# Nanobody mutations against a stress-response A/B barrel protein

The starting nanobody covered a helical stretch, a loop and the adjoining strand of its target, a stress-response A/B barrel domain-containing protein. This surface mixed hydrophobic and polar side chains with exposed backbone. All structures and outcomes here were computed, and none was confirmed by experiment.

Target sequence: MAKIAHIVLLGWTAAATDAQQQTCADALAALVGRIPGLVSYSGGPQMSPEPAGSGIDFGFTMIFADAAARDAYLPHPEHQRVIHEAIAPILRTVQVLDYALAD

Starting nanobody: QVQLVESGGGSVQAGGSLRLSCAASGQTFPPLFYGWFRQAPGKEREGVAALISNGASTYYADSVKGRFTVSLDNAKNTVYLQMNSLKPEDTALYYCAAVSYLPSNLLRPSNMAYWGQGTQVTVSA

This is the structural model for those sequences.
Amino acid sequence: MAKIAHIVLLGWTAAATDAQQQTCADALAALVGRIPGLVSYSGGPQMSPEPAGSGIDFGFTMIFADAAARDAYLPHPEHQRVIHEAIAPILRTVQVLDYALAD
Amino acid sequence: QVQLVESGGGSVQAGGSLRLSCAASGQTFPPLFYGWFRQAPGKEREGVAALISNGASTYYADSVKGRFTVSLDNAKNTVYLQMNSLKPEDTALYYCAAVSYLPSNLLRPSNMAYWGQGTQVTVSA
């Protein structure tokens, strides 16, 4: 079964504080070990020198053991808690890309 | 589980207005994203408008920009679609939909987890 890369790009509201942004980053990272089949997490704030105007302030990548693990994560209660308590209060935009890792 | 019930459909002449409502209920976590979709006879279901429940962003299909407005009353857990300057091409069954996780595209039907039963909108020439 192919592993799944789940990539999420987030834009924050103008009112989002540094503390709220850090809380969101910490809450996402803490999902590792709470979500079955979530193999790894990497994420951080935008630091690209490339052209502005993208509206992307934070990005992360999660690796799932397989598509079934990714599918179970989407509605998972711990994921839902992070969405509603940490992400939703400061969320302006979101983009998601999922792809299978080869082999 | 989320339950969605649409209302406000009907028949109007071209140039008229209608306001659709979608009452949401029955969830521990309210949906983060709501969308309006439509399906005309013989066509695929398509996204019309969507919003993030915190009020920060709204999204529209090009065919309805400037004519339709999506909004949310969080106190009533009700999503609205104000449809102005209606055209015969807007005739369709309109669905309310929602998802509680981060979707890849808010106007793509496959990204939604919960659906209402639909309300008919008919626009005569």

Numbering is sequential along each chain and follows no antibody scheme. All mutations were in the binder, and target residues are marked as such. Each variant was compared with its parent, the best design up to that point.

Variant 1. Modelling F to Y at position 29 and L to H at position 102 gave severely impaired binding. In the parent, F29 in CDR1 lay against target Q80, R81 and H84, and L102 in CDR3 against target V94. Both mutations added polarity, which may have been costly to bury, but the variant could not be placed reliably.

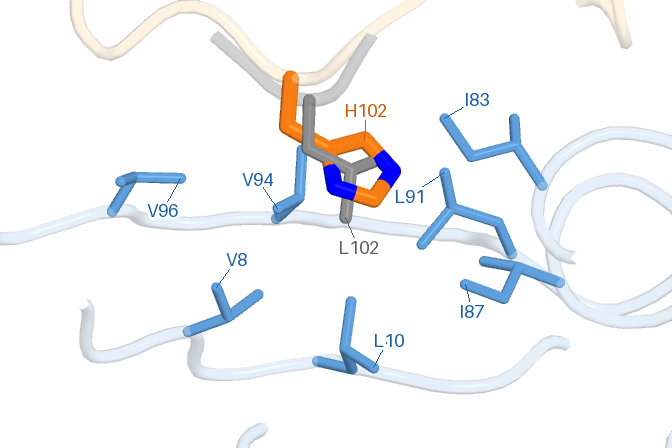
L to H at position 102, with the old side chain gray, the new one orange and target residues, including I87 and V94, blue. Only one of the repeated predictions is pictured each time, with dashes for its possible hydrogen bonds; a bond that most other predictions lack is treated as absent in the text.

Variant 2. With I to V at position 52 and N to M at position 54, binding was expected to be far weaker than the parent's. In CDR2, I52 had rested on target L91 and R92, while N54 hydrogen-bonded to the backbone of target A88 and L91. No dependable pose emerged, though valine's shorter reach and the loss of the amide were both plausible causes.

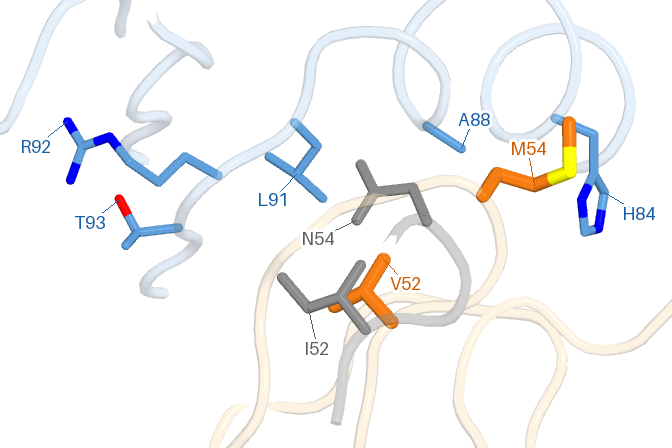
I to V at position 52 and N to M at position 54, near target A88, L91 and R92.

Variant 3. Owing to A to R at position 56 and S to T at position 57, the predicted interaction was undermined. A56 had only grazed the target, whereas R56 bonded to the backbone of target P89. T57 leaned on target R92, but its hydrogen bond moved from that residue's backbone to that of target L91. Contacts were also gained elsewhere, leaving the decline unexplained.

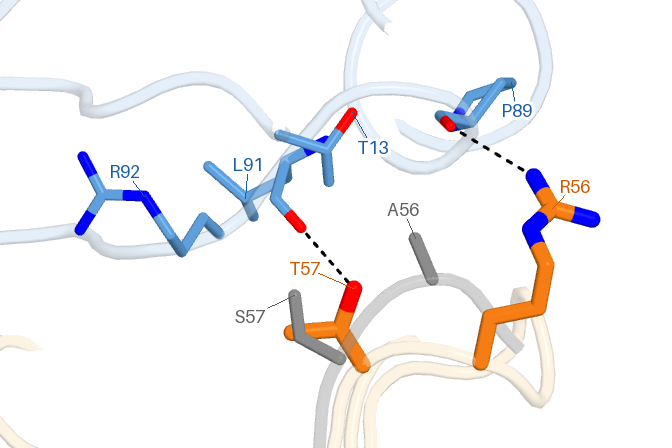
A to R at position 56 and S to T at position 57 near target P89, L91 and R92, with the old binder laid onto the new pose.

Variant 4. According to the prediction, the variant with L to F at position 32 and S to N at position 104 bound worse than the parent. F32 kept target A88 but exchanged target I83 for L91, which binder I52 lost. N104 stayed against target V96 and added a bond to its backbone. The larger ring may have crowded its neighbours.

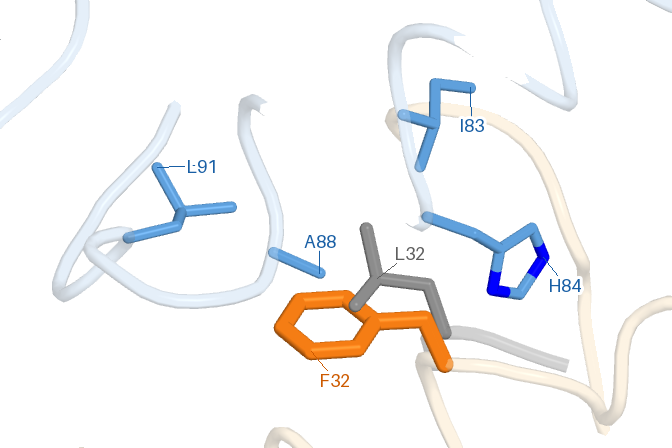
L to F at position 32, beside target I83, A88 and L91.

Variant 5. Model output for F to S at position 29 and Y to R at position 101 showed impaired binding. S29 lost phenylalanine's hold on the target helix, and R101 only brushed target L74, where tyrosine had rested. Losing either aromatic surface could have accounted for this.

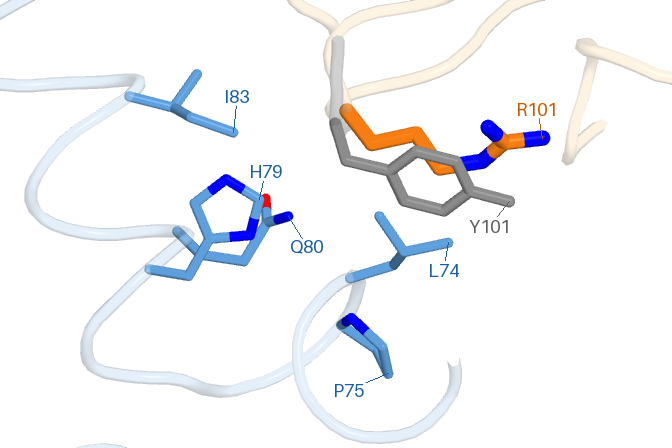
Y to R at position 101, near target L74, Q80 and I83.

Variant 6. For Y to R at position 101 with S to Y at position 104, expected binding was weaker than the parent's. Y104 kept target V96 and bonded to target D98, but R101 lost target L74, and the backbone bond from binder S100 to target Q80 disappeared. A flexible, charged side chain again seemed a poor substitute for the ring.

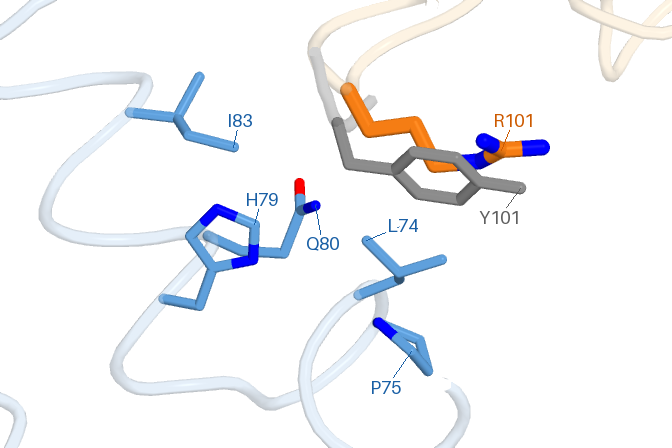
Y to R at position 101, with target L74, H79 and Q80.

Variant 7. With A to W at position 56 and S to H at position 104, the modelled interaction was weakened. The small parent residues had sat near target T13, L91 and R92 (position 56) and on target V96 (position 104). Bulk may have been the problem, but the new pose was too uncertain to tell.

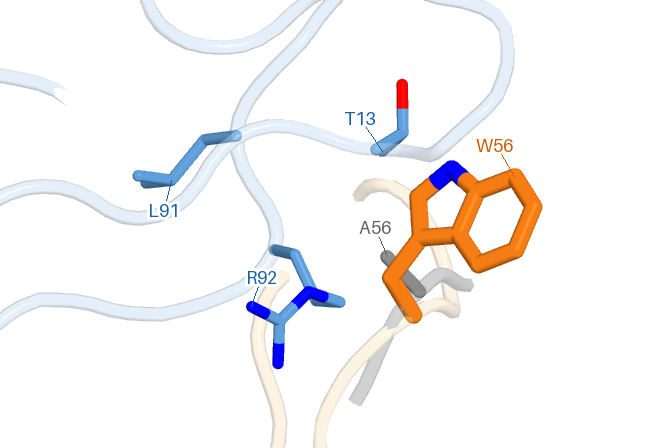
A to W at position 56, near target T13, L91 and R92.

Variant 8. The variant with S to T at position 100 and A to V at position 113 was predicted to bind better than the parent. T100 kept the backbone bond to target Q80, and position 113 made no steady contact before or after. Binder Y59 gained a bond to the backbone of target R92, and L102 reached target I87, suggesting an indirect effect through CDR3 shape. Both mutations were carried forward.

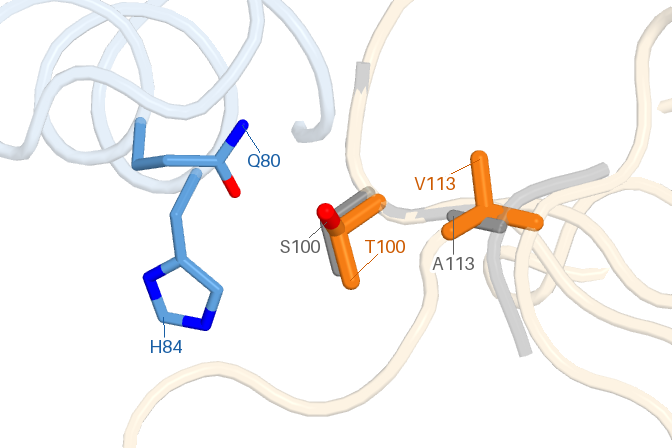
S to T at position 100 and A to V at position 113, with target Q80 and H84.

Variant 9. Modelling P to S at position 30 and T to S at position 100 gave impaired binding. Proline had skimmed target H84, whereas S30 bonded to it through its own backbone. S100 kept the bond to target Q80, but L102 lost target I87. Removing proline may have loosened CDR1, although the reversion could also have contributed.

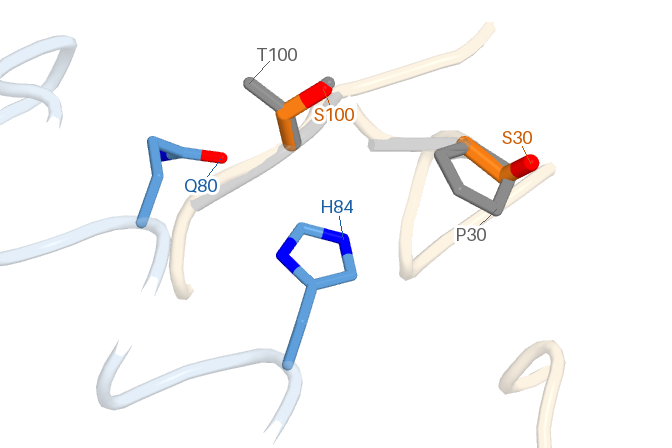
P to S at position 30 and T to S at position 100, near target Q80 and H84.

Variant 10. With F to L at position 29 and S to R at position 104, binding was expected to be much weaker than the parent's. L29 still met target Q80 and H84, and R104 still met target V96, so the contacts did not explain the drop.

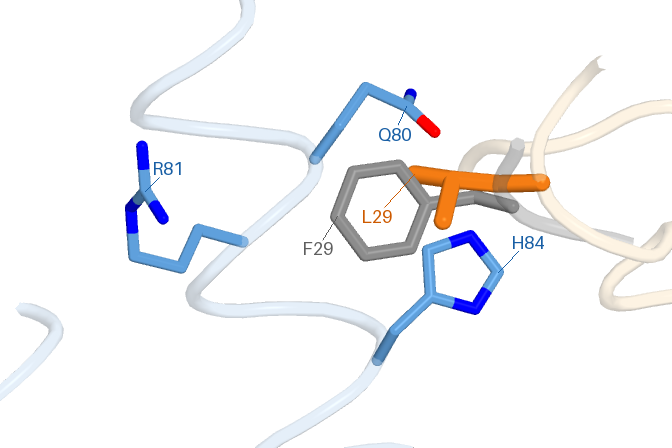
F to L at position 29, beside target Q80, R81 and H84.

Variant 11. Through N to F at position 54 and Y to M at position 101, the computed interaction was badly undermined. No trustworthy pose was found. Phenylalanine could not reproduce the side-chain bonds from N54 to target A88 and L91, and methionine removed the ring that had met target L74. Either loss may have mattered.

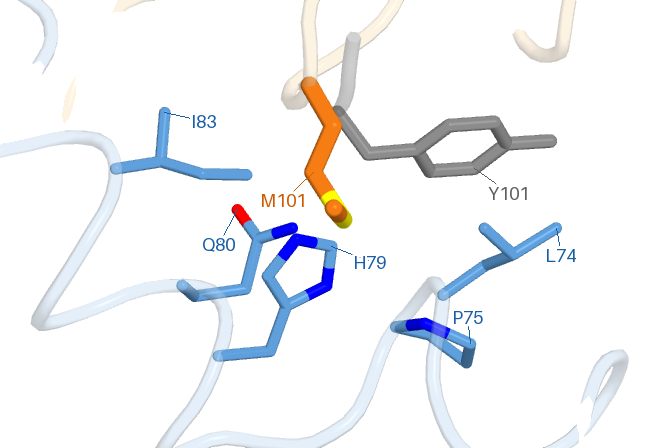
Y to M at position 101 near target L74 and P75, with the variant laid onto the parent's pose.

Variant 12. According to the prediction, the variant with Y to A at position 59 and L to Y at position 102 bound far worse than the parent. A59 lost the bond to target R92. Y102 added target I83 and L91 to leucine's partners, target I87 and V94, while binder F33 lost target L91. Tyrosine may have intruded on an already filled hydrophobic patch.

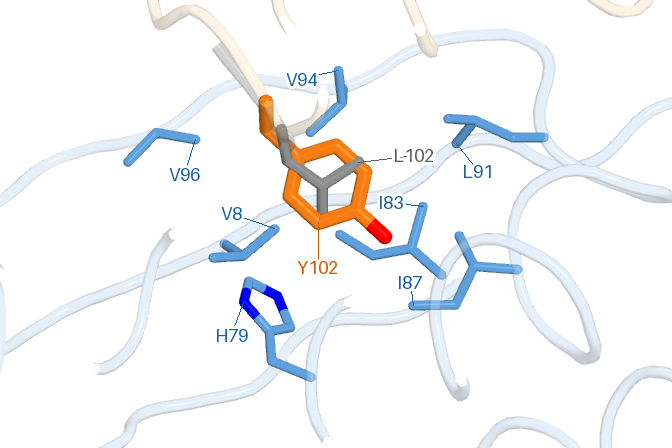
L to Y at position 102, among target I83, I87, L91 and V94.

Variant 13. Model output for T to Q at position 100 and Y to K at position 101 showed greatly impaired binding. The parent residues had held target Q80 and L74, respectively. Long, flexible polar side chains may have unsettled this part of CDR3, but there was no reliable pose to check.

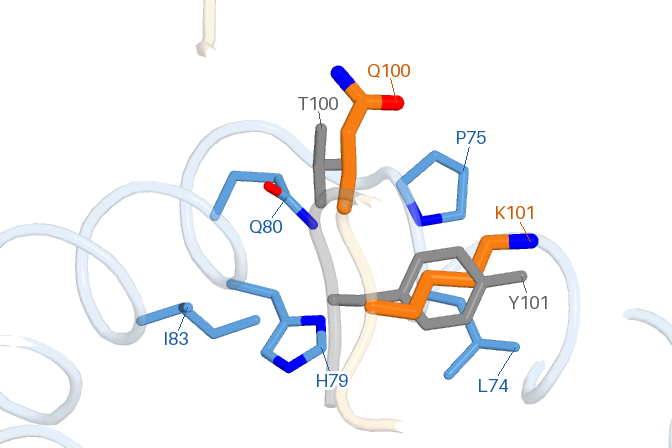
T to Q at position 100 and Y to K at position 101, near target L74 and Q80.

Variant 14. For T to S at position 100 with P to R at position 103, expected binding was far stronger than the parent's. S100 kept its backbone bond to target Q80, and R103, like proline, only grazed target V94 and V96. Elsewhere, binder L32, I52 and L102 gained target L91, R92 and L10, respectively, while Y59 lost its bond. Replacing proline may have let the loops settle more closely, though that mutation was never tested alone. This variant became the parent.

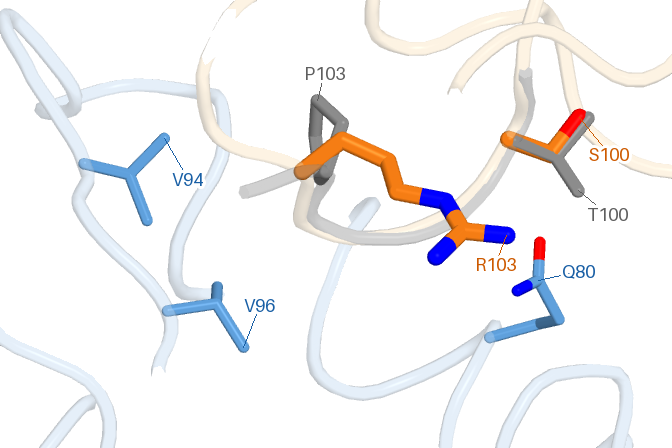
T to S at position 100 and P to R at position 103, with target Q80, V94 and V96.

Variant 15. Owing to F to W at position 33 and R to Y at position 103, the predicted interaction was sharply weakened. W33 kept target V94 but lost target L91, and Y103 remained peripheral. Binder I52 and L102 lost their newly gained contacts, perhaps because the larger indole wedged the surfaces apart.

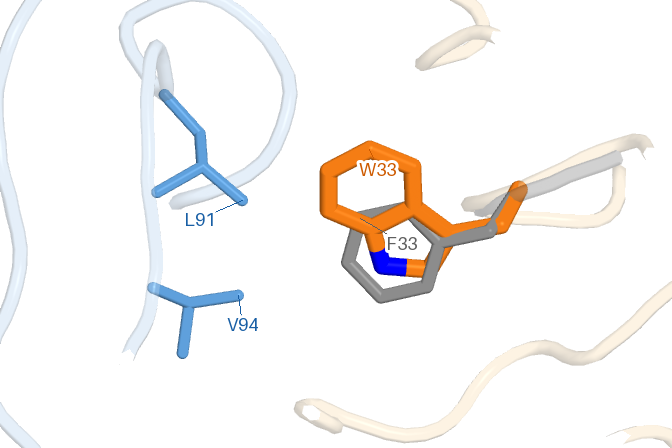
F to W at position 33, beside target L91 and V94.

Variant 16. The variant with L to F at position 32 and S to M at position 57 was predicted to bind much worse than the parent. F32 kept target I83, A88 and L91, while M57 lay against target R92 without serine's hydrogen bond. Binder F33, I52 and L102 lost target L91, R92 and L10, respectively. As in variant 4, the ring may have disturbed nearby packing.

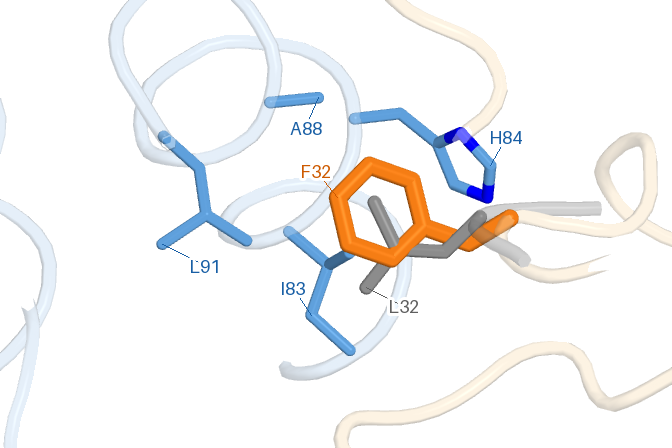
L to F at position 32, with target I83, H84, A88 and L91.

Variant 17. Modelling I to N at position 52 and Y to W at position 101 gave essentially unaltered binding. N52 replaced packing against target L91 and R92 with bonds to their backbone, apparently a fair exchange. W101 kept target L74 and extended to target P75. The parent was retained.

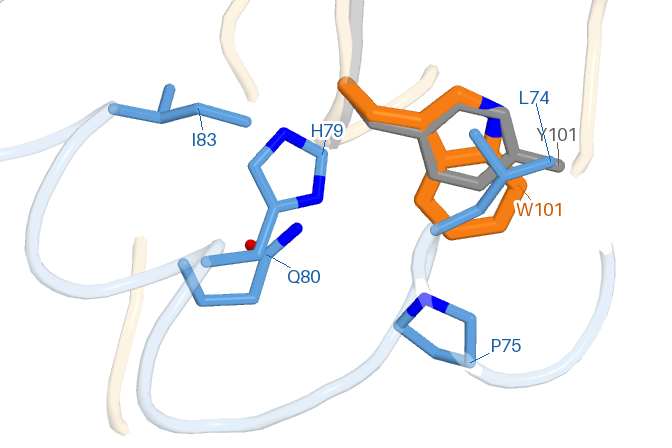
Y to W at position 101, near target L74 and P75.

Variant 18. With S to V at position 57 and Y to W at position 101, binding was expected to be on par with the parent's. V57 rested on target R92 instead of bonding to it, W101 again covered target L74 and P75, and F33 lost target V94. Gains and losses may have balanced, and neither mutation was kept.

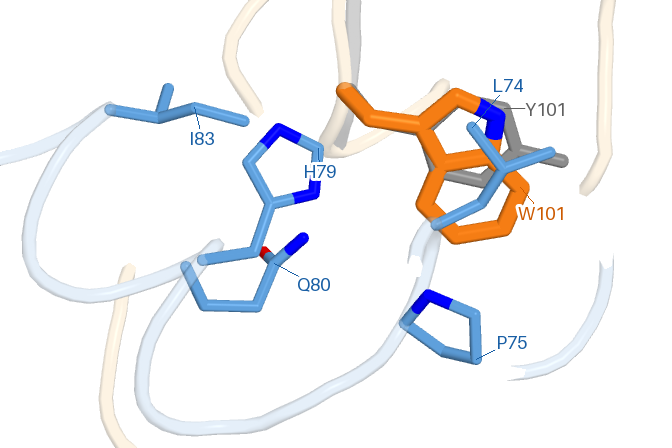
Y to W at position 101, with target L74, P75 and H79.

Variant 19. Through Y to H at position 101 and L to F at position 102, the modelled interaction was severely undermined. H101 still met target L74, and F102 added target V8 and F60 while keeping target L10, I87 and V94. The contacts alone did not explain this, although every ring tried at position 102 accompanied a large decline.

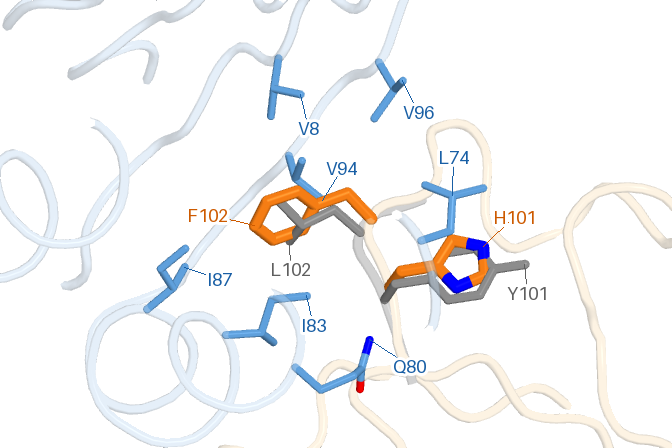
Y to H at position 101 and L to F at position 102, near target V8, L74, I87 and V94.

The best design overall was variant 14, which had a confidently modelled interface and was predicted to bind far better than the start. It carried P to R at position 103 and A to V at position 113, with position 100 back at serine.

Final nanobody: QVQLVESGGGSVQAGGSLRLSCAASGQTFPPLFYGWFRQAPGKEREGVAALISNGASTYYADSVKGRFTVSLDNAKNTVYLQMNSLKPEDTALYYCAAVSYLRSNLLRPSNMVYWGQGTQVTVSA

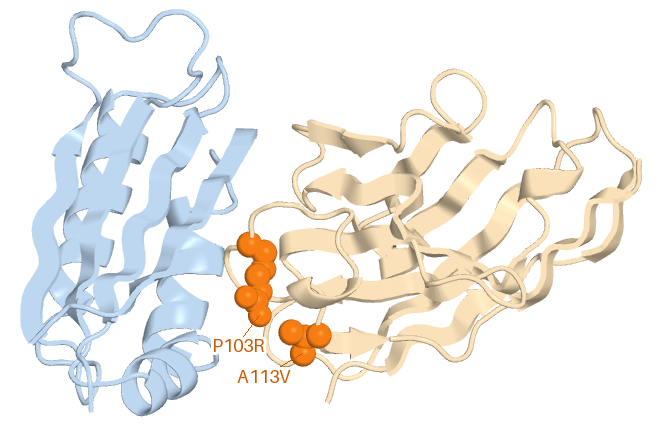
The final complex, with the target pale blue, the binder pale orange and side chains that differ from the start as orange spheres.

The predictions favored a binder with closely fitted hydrophobic side chains: leucine at 32 against target I83, A88 and L91, phenylalanine at 33 against target L91 and V94, and leucine at 102 against target L10, I87 and V94. Along the helical stretch they favored phenylalanine at 29, a large aromatic at 101 beside target L74, and serine or threonine at 100 with its backbone bonded to target Q80. The exposed target backbone suited asparagine at 54, while positions 52 and 57 appeared to accept either packing or hydrogen bonding from modest side chains. Arginine at 103 and valine at 113 made little or no contact, so any benefit was probably indirect. Because mutations came in pairs, individual preferences remained inferences, but the predictions argued against rings at 32 or 102, extra bulk at 33, 56 or 104, a positive charge at 101, and replacing F29 or N54.